The target was an acyl carrier protein from actinomycetes, possibly a single domain of a larger chain, and the binder was a nanobody of 118 residues.

Target sequence: MIDEVERWILSAHPEIETLDPDVDLIEQRLIDSLRFVQFIVLLEKLCGSPIDVATLDIDSVRTLSAIQRTYFA

Starting nanobody: QVQLVQSGGGLVQAGGSLRLSCAASVRLSGIILMGWYRQAPGKQRELVADITSSGSIHYADSGKGRFTISRDNAKNTVYLQMNRLKPEDTAVYYCHALASYGTVEVAWGQGTQVTVSS

A model of the two together, with the target as the first chain:
Amino acid sequence: MIDEVERWILSAHPEIETLDPDVDLIEQRLIDSLRFVQFIVLLEKLCGSPIDVATLDIDSVRTLSAIQRTYFA
Amino acid sequence: QVQLVQSGGGLVQAGGSLRLSCAASVRLSGIILMGWYRQAPGKQRELVADITSSGSIHYADSGKGRFTISRDNAKNTVYLQMNRLKPEDTAVYYCHALASYGTVEVAWGQGTQVTVSS
């Protein structure tokens, strides 16, 4: 599942083959304002549960490691 | 909910300058990423410049060396200084923010027209 998240992020960044699991996806502009909502929808689809943005801790989605711990552990 | 209010667009001759402003309804300390996109007729919305809460700044190639993004935390405002404007810079400019104030949200400003005449 985390490999699908990585592939989706990199679909807009063809020069990058893999991501360091601890890279900050927002600071590096790997996820931006245009793609953020689609990104949350992808996480919901893959984990099989809704993600409530009203309680979302943004640090839970900043890195592939955090995403894996939060949604795919 | 975060609201973004834009000002500063208009009509200017090529080689001229404009400053765009975007005021947030919340303190900038809760805004993770803020800046501008633009959209010319018949084109997709494209990044111009943005700044993160840590102060990291990114410019798209189209405005690099001519545009400067800055922020004034006391006024909850981000500025885009646009110098040496070209007709190709003609577009609607949209302020955006990714914010976390109890809710994670993406906010967009109303858009401001910039027109650069030759």
């Amino acid at each position: 599942m985390i490999d699908e998240v990585e592939r989706w992020i990199l679909s807009a960044h063809p020069e990058i083959e893999t991501l360091d699991p601890d890279v900050d996806l927002i600071e590096q502009r790997l996820i931006d304002s245009l793609r953020f909502v689609q990104f949350i929808v992808l996480l919901e689809k893959l984990c099989g549960s809704p993600i409530d943005v009203a309680t979302l801790d943004i640090d839970s989605v900043r890195t592939l490691s955090a995403i894996q711990r939060t949604y795919f552990a | 909910q975060v609201q973004l209010v834009q000002s500063g667009g208009g009509l200017v001759q090529a080689g001229g300058s404009l400053r765009l402003s975007c005021a947030a309804s919340v303190r900038l300390s809760g805004i993770i990423l803020m800046g501008w996109y633009r959209q010319a007729p018949g084109k997709q919305r494209e990044l111009v410049a943005d700044i993160t809460s840590s102060g990291s700044i990114h410019y798209a190639d189209s405005g690099k060396g001519r545009f400067t993004i800055s922020r004034d935390n006391a006024k909850n405002t981000v500025y885009l200084q646009m110098n040496r404007l070209k007709p190709e810079d003609t577009a609607v400019y949209y302020c955006h923010a990714l914010a976390s104030y109890g809710t994670v949200e993406v906010a967009w400003g109303q858009g401001t027209q910039v027109t650069v005449s030759s």

The site on the target combined a polar stretch (E27, R29, D32 and S33), hydrophobic side chains (I26, L34, F36 and I58) and a loop running from V53 to D57. Numbering is sequential along each chain and follows no antibody scheme. All structures and binding outcomes here were computed, and none was measured.

## Trial 1: H58K

H58K, in the nanobody's CDR2, was predicted to be advantageous and became the baseline. The histidine had only grazed target R29, whereas the lysine lay against it. Since both lysine and arginine are positive, the gain probably came from contact along the long, flexible side chain.

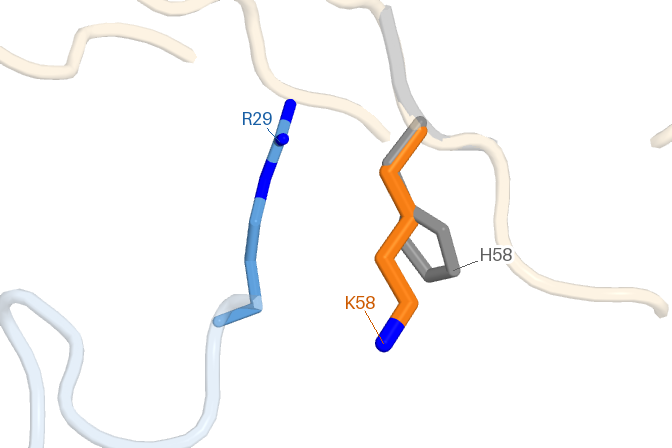
Binder substitution H58K beside target R29, with the old side chain in gray, the new one in orange and target residues in blue. Here and below, any dashes link polar atoms that lie close in one sampled model; the description keeps to bonds found in a majority of the models.

## Trial 2: D50N

With D50N in CDR2, predicted affinity fell sharply. The aspartate had made a salt bridge and a backbone hydrogen bond with target R29, and the variant could not be placed reliably on the target. Asparagine has nearly the same shape but no charge, which suggested that the charge pair anchored the complex.

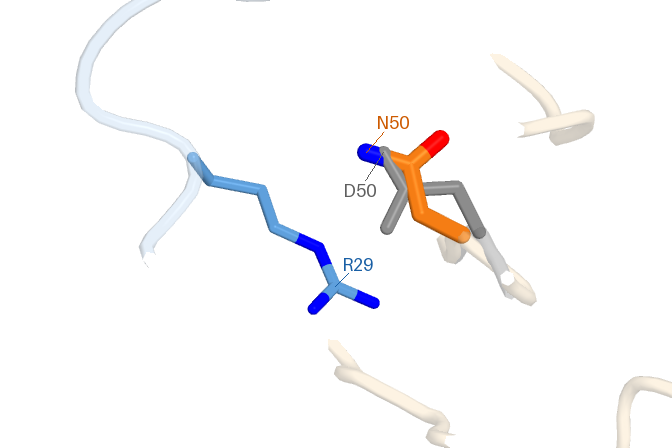
D50N near target R29, with the variant laid onto the baseline's pose.

## Trial 3: L33Q

The CDR1 substitution L33Q scored below the baseline. Leucine had rested against target D32, while glutamine only brushed target I26, R29, D32 and S33. Despite the polar surroundings, a snug nonpolar fit seemed more useful than an amide with no hydrogen-bond partner.

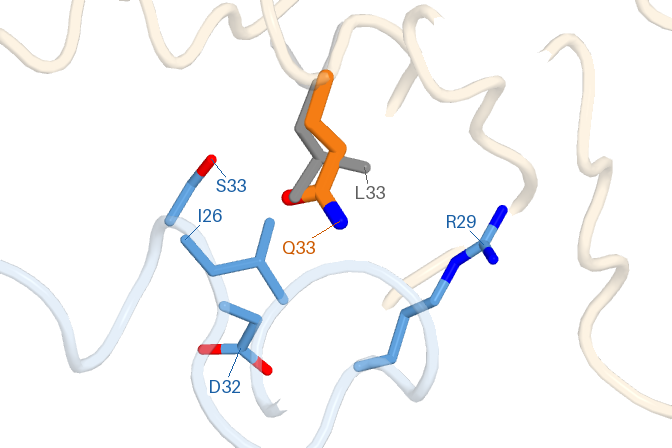
L33Q with target I26, R29, D32 and S33.

## Trial 4: S56T

S56T, in CDR2, was predicted to be tolerated, with essentially no change, and was not kept. Threonine preserved the backbone hydrogen bond to target R29 but traded serine's other bond to that arginine for one to target E27, apparently an even exchange.

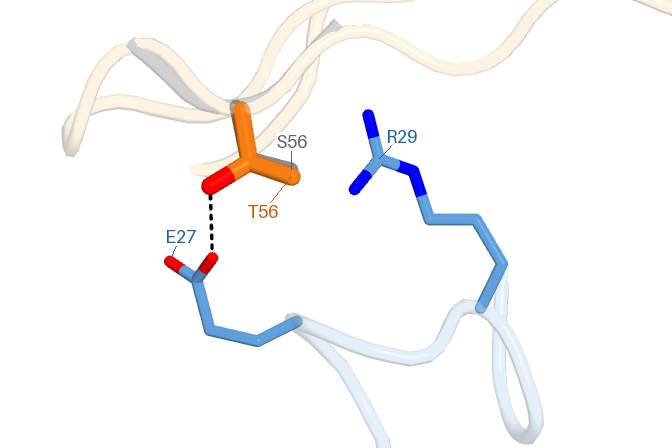
S56T with target E27 and R29.

## Trial 5: H96L

H96L, in CDR3, came out behind in the prediction. Leucine sat against target S33 and L34 but could not make histidine's hydrogen bond to S33. Binder V106 and W108 also lost touch with that serine. New contacts, from binder L98 to S33 through a backbone hydrogen bond and from V106 to target V37, evidently did not compensate.

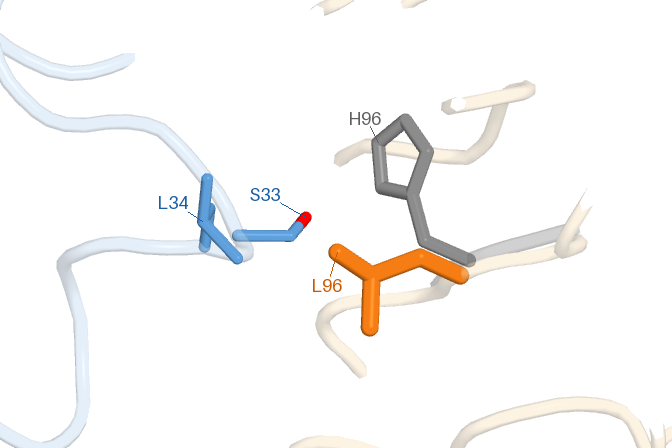
H96L with target S33 and L34.

## Trial 6: T52N, S56D, V106T

Together, T52N and S56D in CDR2 and V106T in CDR3 were predicted to impair binding severely. The CDR2 changes looked attractive locally: binder N52 hydrogen-bonded to the side chain and backbone of target E27, and binder D56 formed a salt bridge with target R29.

However, the more polar T106 barely reached target F36, where valine had fitted against both F36 and S33. Binder L33 and Y37 lost their contacts with target D32, and a hydrogen bond to E27 shifted from binder S54 to S53. These losses may have outweighed the gains, though no single substitution could be blamed.

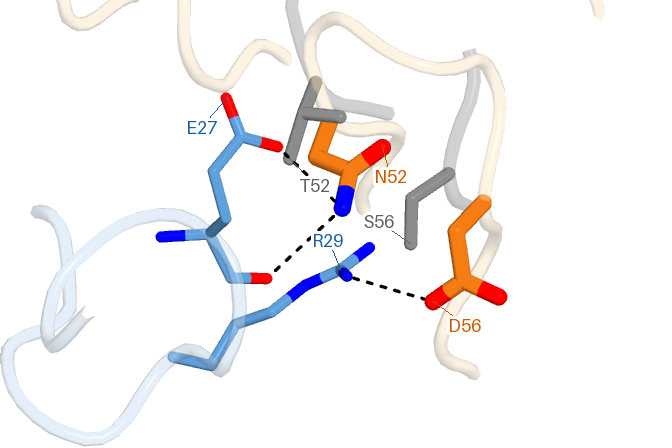
T52N and S56D with target E27 and R29.

## Trial 7: L33M, K58E, L98F

The combination of L33M, K58E and L98F scored far below the baseline. Binder E58 gained a salt bridge to target R29, and F98 in CDR3 added target I58 to leucine's contacts with I26 and F36. Methionine left target D32 for I26 and R29.

Meanwhile, binder Y37 lost its hydrogen bond to D32, D50 its backbone bond to R29, and V106 its contact with F36. As in the previous trial, an extra salt bridge came with disruption of the existing network.

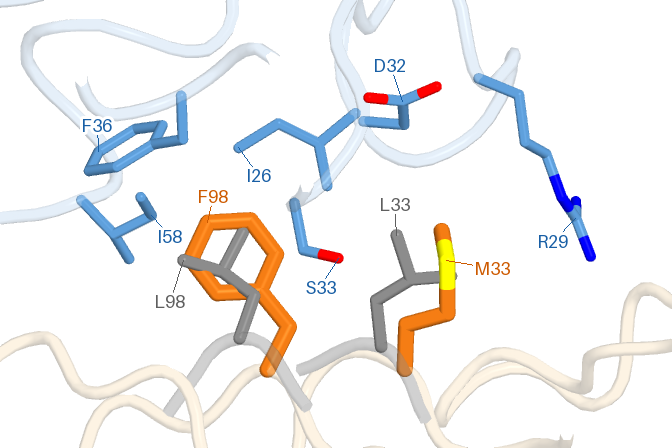
L98F and L33M with target I26, R29, D32, S33, F36 and I58.

## Trial 8: K58G

K58G was predicted to be very damaging. Glycine removed the side chain that had lain along target R29, and no dependable binding pose emerged. The lost contact was a plausible cause, although glycine could also have loosened this part of CDR2.

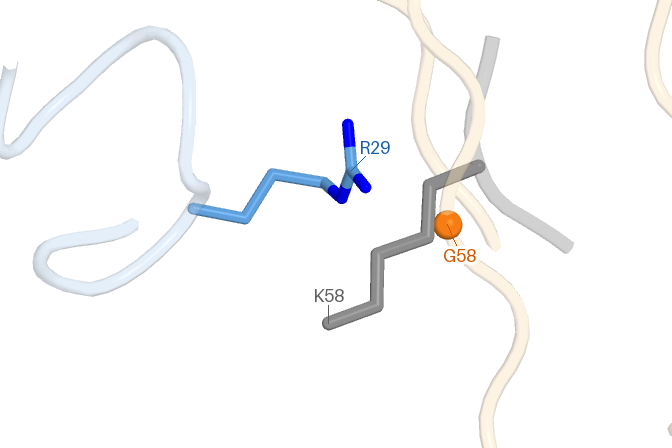
K58G beside target R29.

## Trial 9: L33Y

Predicted affinity dropped steeply with L33Y. Tyrosine kept the contact with target D32, reached I26 and R29, and hydrogen-bonded to the target backbone at I26 and I31. Yet binder L98 lost target I26, and binder V106 lost target S33. The ring may have made its own contacts at the expense of CDR3's fit.

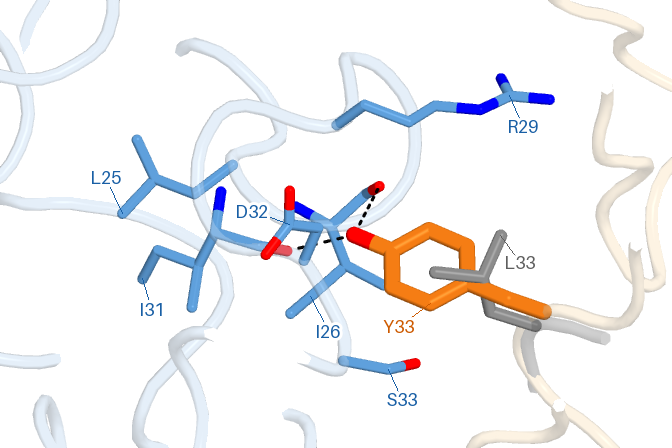
L33Y with target L25, I26, R29, I31, D32 and S33.

## Trial 10: I32H

I32H, in CDR1, came out ahead in the prediction and joined K58 in the baseline. Histidine retained isoleucine's contact with target I58 and added a hydrogen bond to target R62. A ring that offers both a flat face and a hydrogen-bond acceptor seemed well suited to this boundary between hydrophobic and charged surface.

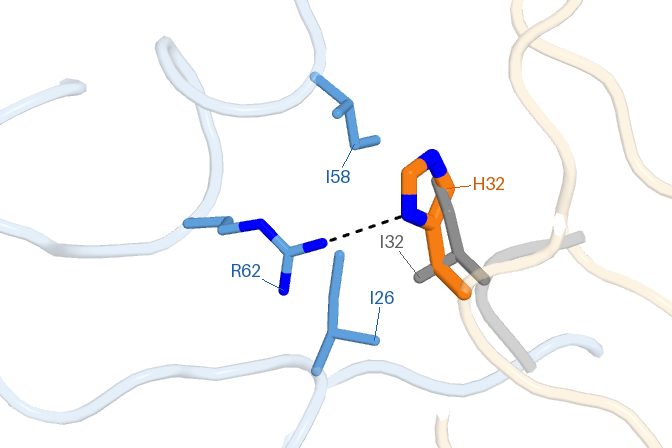
I32H with target I26, I58 and R62.

## Trial 11: H32L, L33I, T103K

H32L and L33I in CDR1, with T103K in CDR3, scored well below the new baseline, a large drop. Binder L32 touched target I26 and I58 but gave up the hydrogen bond to R62. Binder I33 moved from target R29 and D32 to I26, and K103 kept target A54 but lost V53. Binder D50 also lost its backbone bond to R29, while S100 gained contact with target I58. Any of the losses could have contributed.

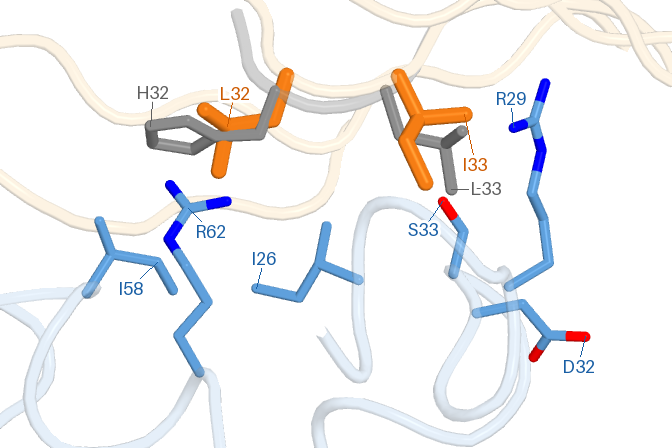
H32L and L33I with target I26, R29, D32, S33, I58 and R62.

## Trial 12: L33I, S54G, G102Y

L33I, this time with S54G in CDR2 and G102Y in CDR3, was predicted to be highly damaging. Isoleucine again abandoned target R29 and D32 for I26, perhaps because it branches closer to the backbone than leucine. Glycine removed the hydroxyl that had bonded to target E27. The tyrosine merely skimmed target A54, and binder T103 lost target V53. The individual effects could not be separated.

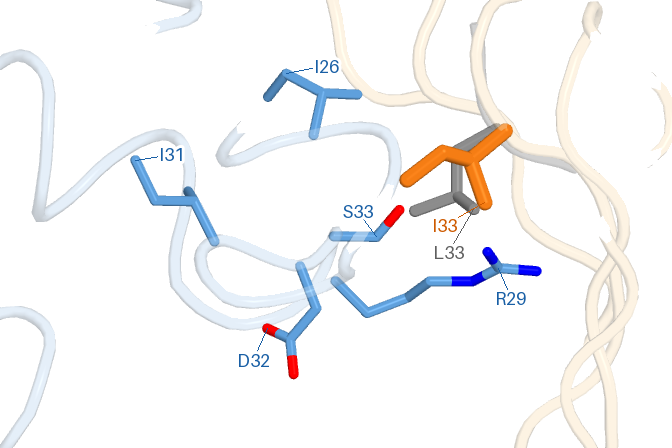
L33I with target I26, R29, I31, D32 and S33.

## Trial 13: S53R, S100N, T103G

Predicted affinity rose with S53R in CDR2 plus S100N and T103G in CDR3, and all were carried forward. Where serine had hardly reached target I58, binder N100 lay against it and hydrogen-bonded to the target backbone at L56 and I58. Binder L98 also gained contact with target I58.

G103 gave up threonine's closer contact with target V53 and A54. Binder R53 made no lasting contact, where serine had grazed target E27. The asparagine offered the most visible explanation, possibly helped by glycine's flexibility, but it was never tested alone.

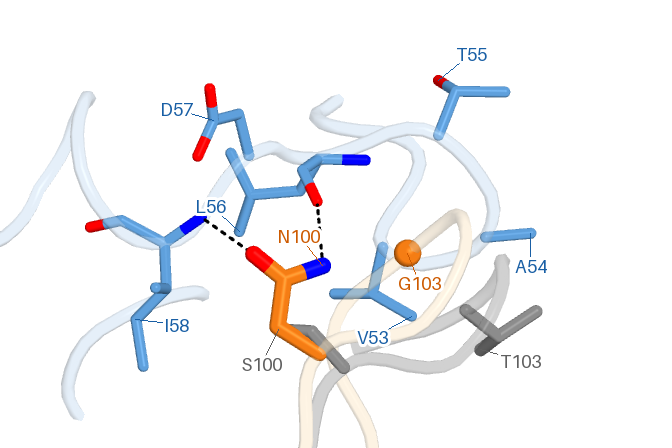
T103G and S100N with target V53, A54, T55, L56, D57 and I58.

## Trial 14: L33P, I57L, L98I

The set L33P, I57L and L98I came out far behind in the prediction. Proline lost target R29 and D32, and binder D50 lost its backbone bond to R29. Binder I98 touched target S33 in place of the hydrophobic patch of I26, F36 and I58. Position 57 in CDR2 stayed marginal to R29, so the other substitutions were the likelier causes.

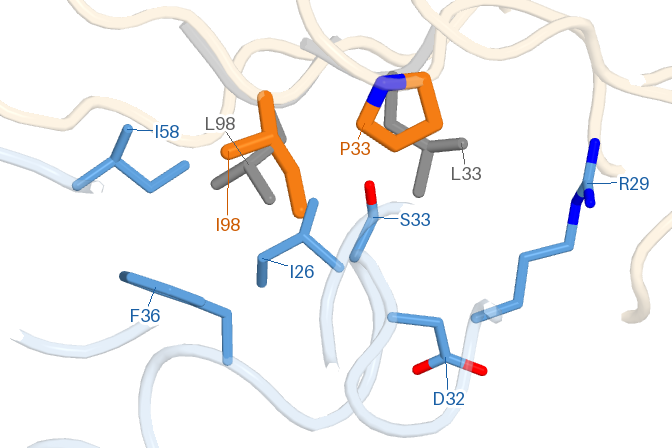
L98I and L33P with target I26, R29, D32, S33, F36 and I58.

## Trial 15: K58H, G102P, G103S

K58H, G102P and G103S together were predicted to impair binding. The restored histidine again only grazed target R29, and binder L33 lost that arginine too. Proline and serine, like the glycines before them, stayed loosely associated with the target loop around A54, but binder N100 lost its bond to the backbone of target L56. A stiffer CDR3 may have added to the cost of the reversion.

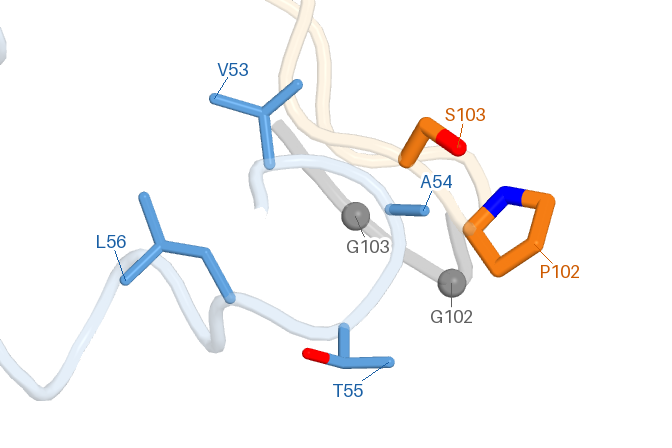
G103S and G102P with target V53, A54, T55 and L56.

## Trial 16: I51V

I51V, in CDR2, scored level with the baseline and was not adopted. Both side chains had only a glancing contact with target R29, so removing a methyl group probably changed little at the interface.

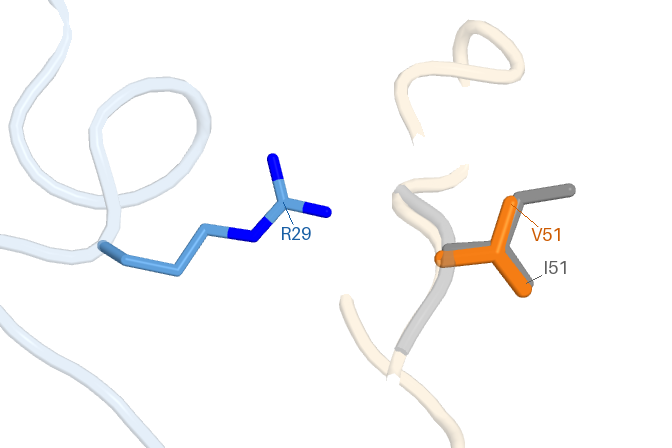
I51V near target R29.

## The final design

The best design was that of trial 13, carrying I32H, S53R, H58K, S100N and T103G. It scored far above the starting nanobody, and its interface was predicted with confidence.

Final nanobody: QVQLVQSGGGLVQAGGSLRLSCAASVRLSGIHLMGWYRQAPGKQRELVADITRSGSIKYADSGKGRFTISRDNAKNTVYLQMNRLKPEDTAVYYCHALANYGGVEVAWGQGTQVTVSS

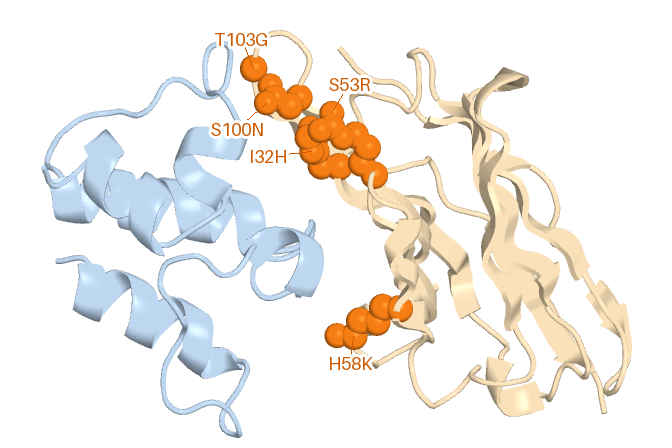
The whole final complex, with the target in pale blue, the binder in pale orange and the side chains that differ from the start as orange spheres.

## What the target wants

Around target R29, the predictions favored a negative charge at binder position 50, a long side chain such as lysine at 58, and leucine at 33, which also met target D32. Small hydroxyl residues at binder 52, 54 and 56 supplied hydrogen bonds to target E27 and R29. Binder Y37 and H96 bonded to target D32 and S33, with binder W108 against S33 and L34.

On the hydrophobic side, the favored design covered target I26, F36 and I58 with aliphatic residues at binder 98, 104 and 106. It bordered them with hydrogen-bonding groups, binder H32 for target R62 and binder N100 for the backbone at target L56 and I58, and had glycines at binder 102 and 103.

The predictions argued against neutralizing binder D50, stripping the side chain from 58, putting leucine at 96, or replacing L33 with glutamine or tyrosine. Extra salt bridges and hydrogen bonds did not rescue variants that disturbed the established contacts.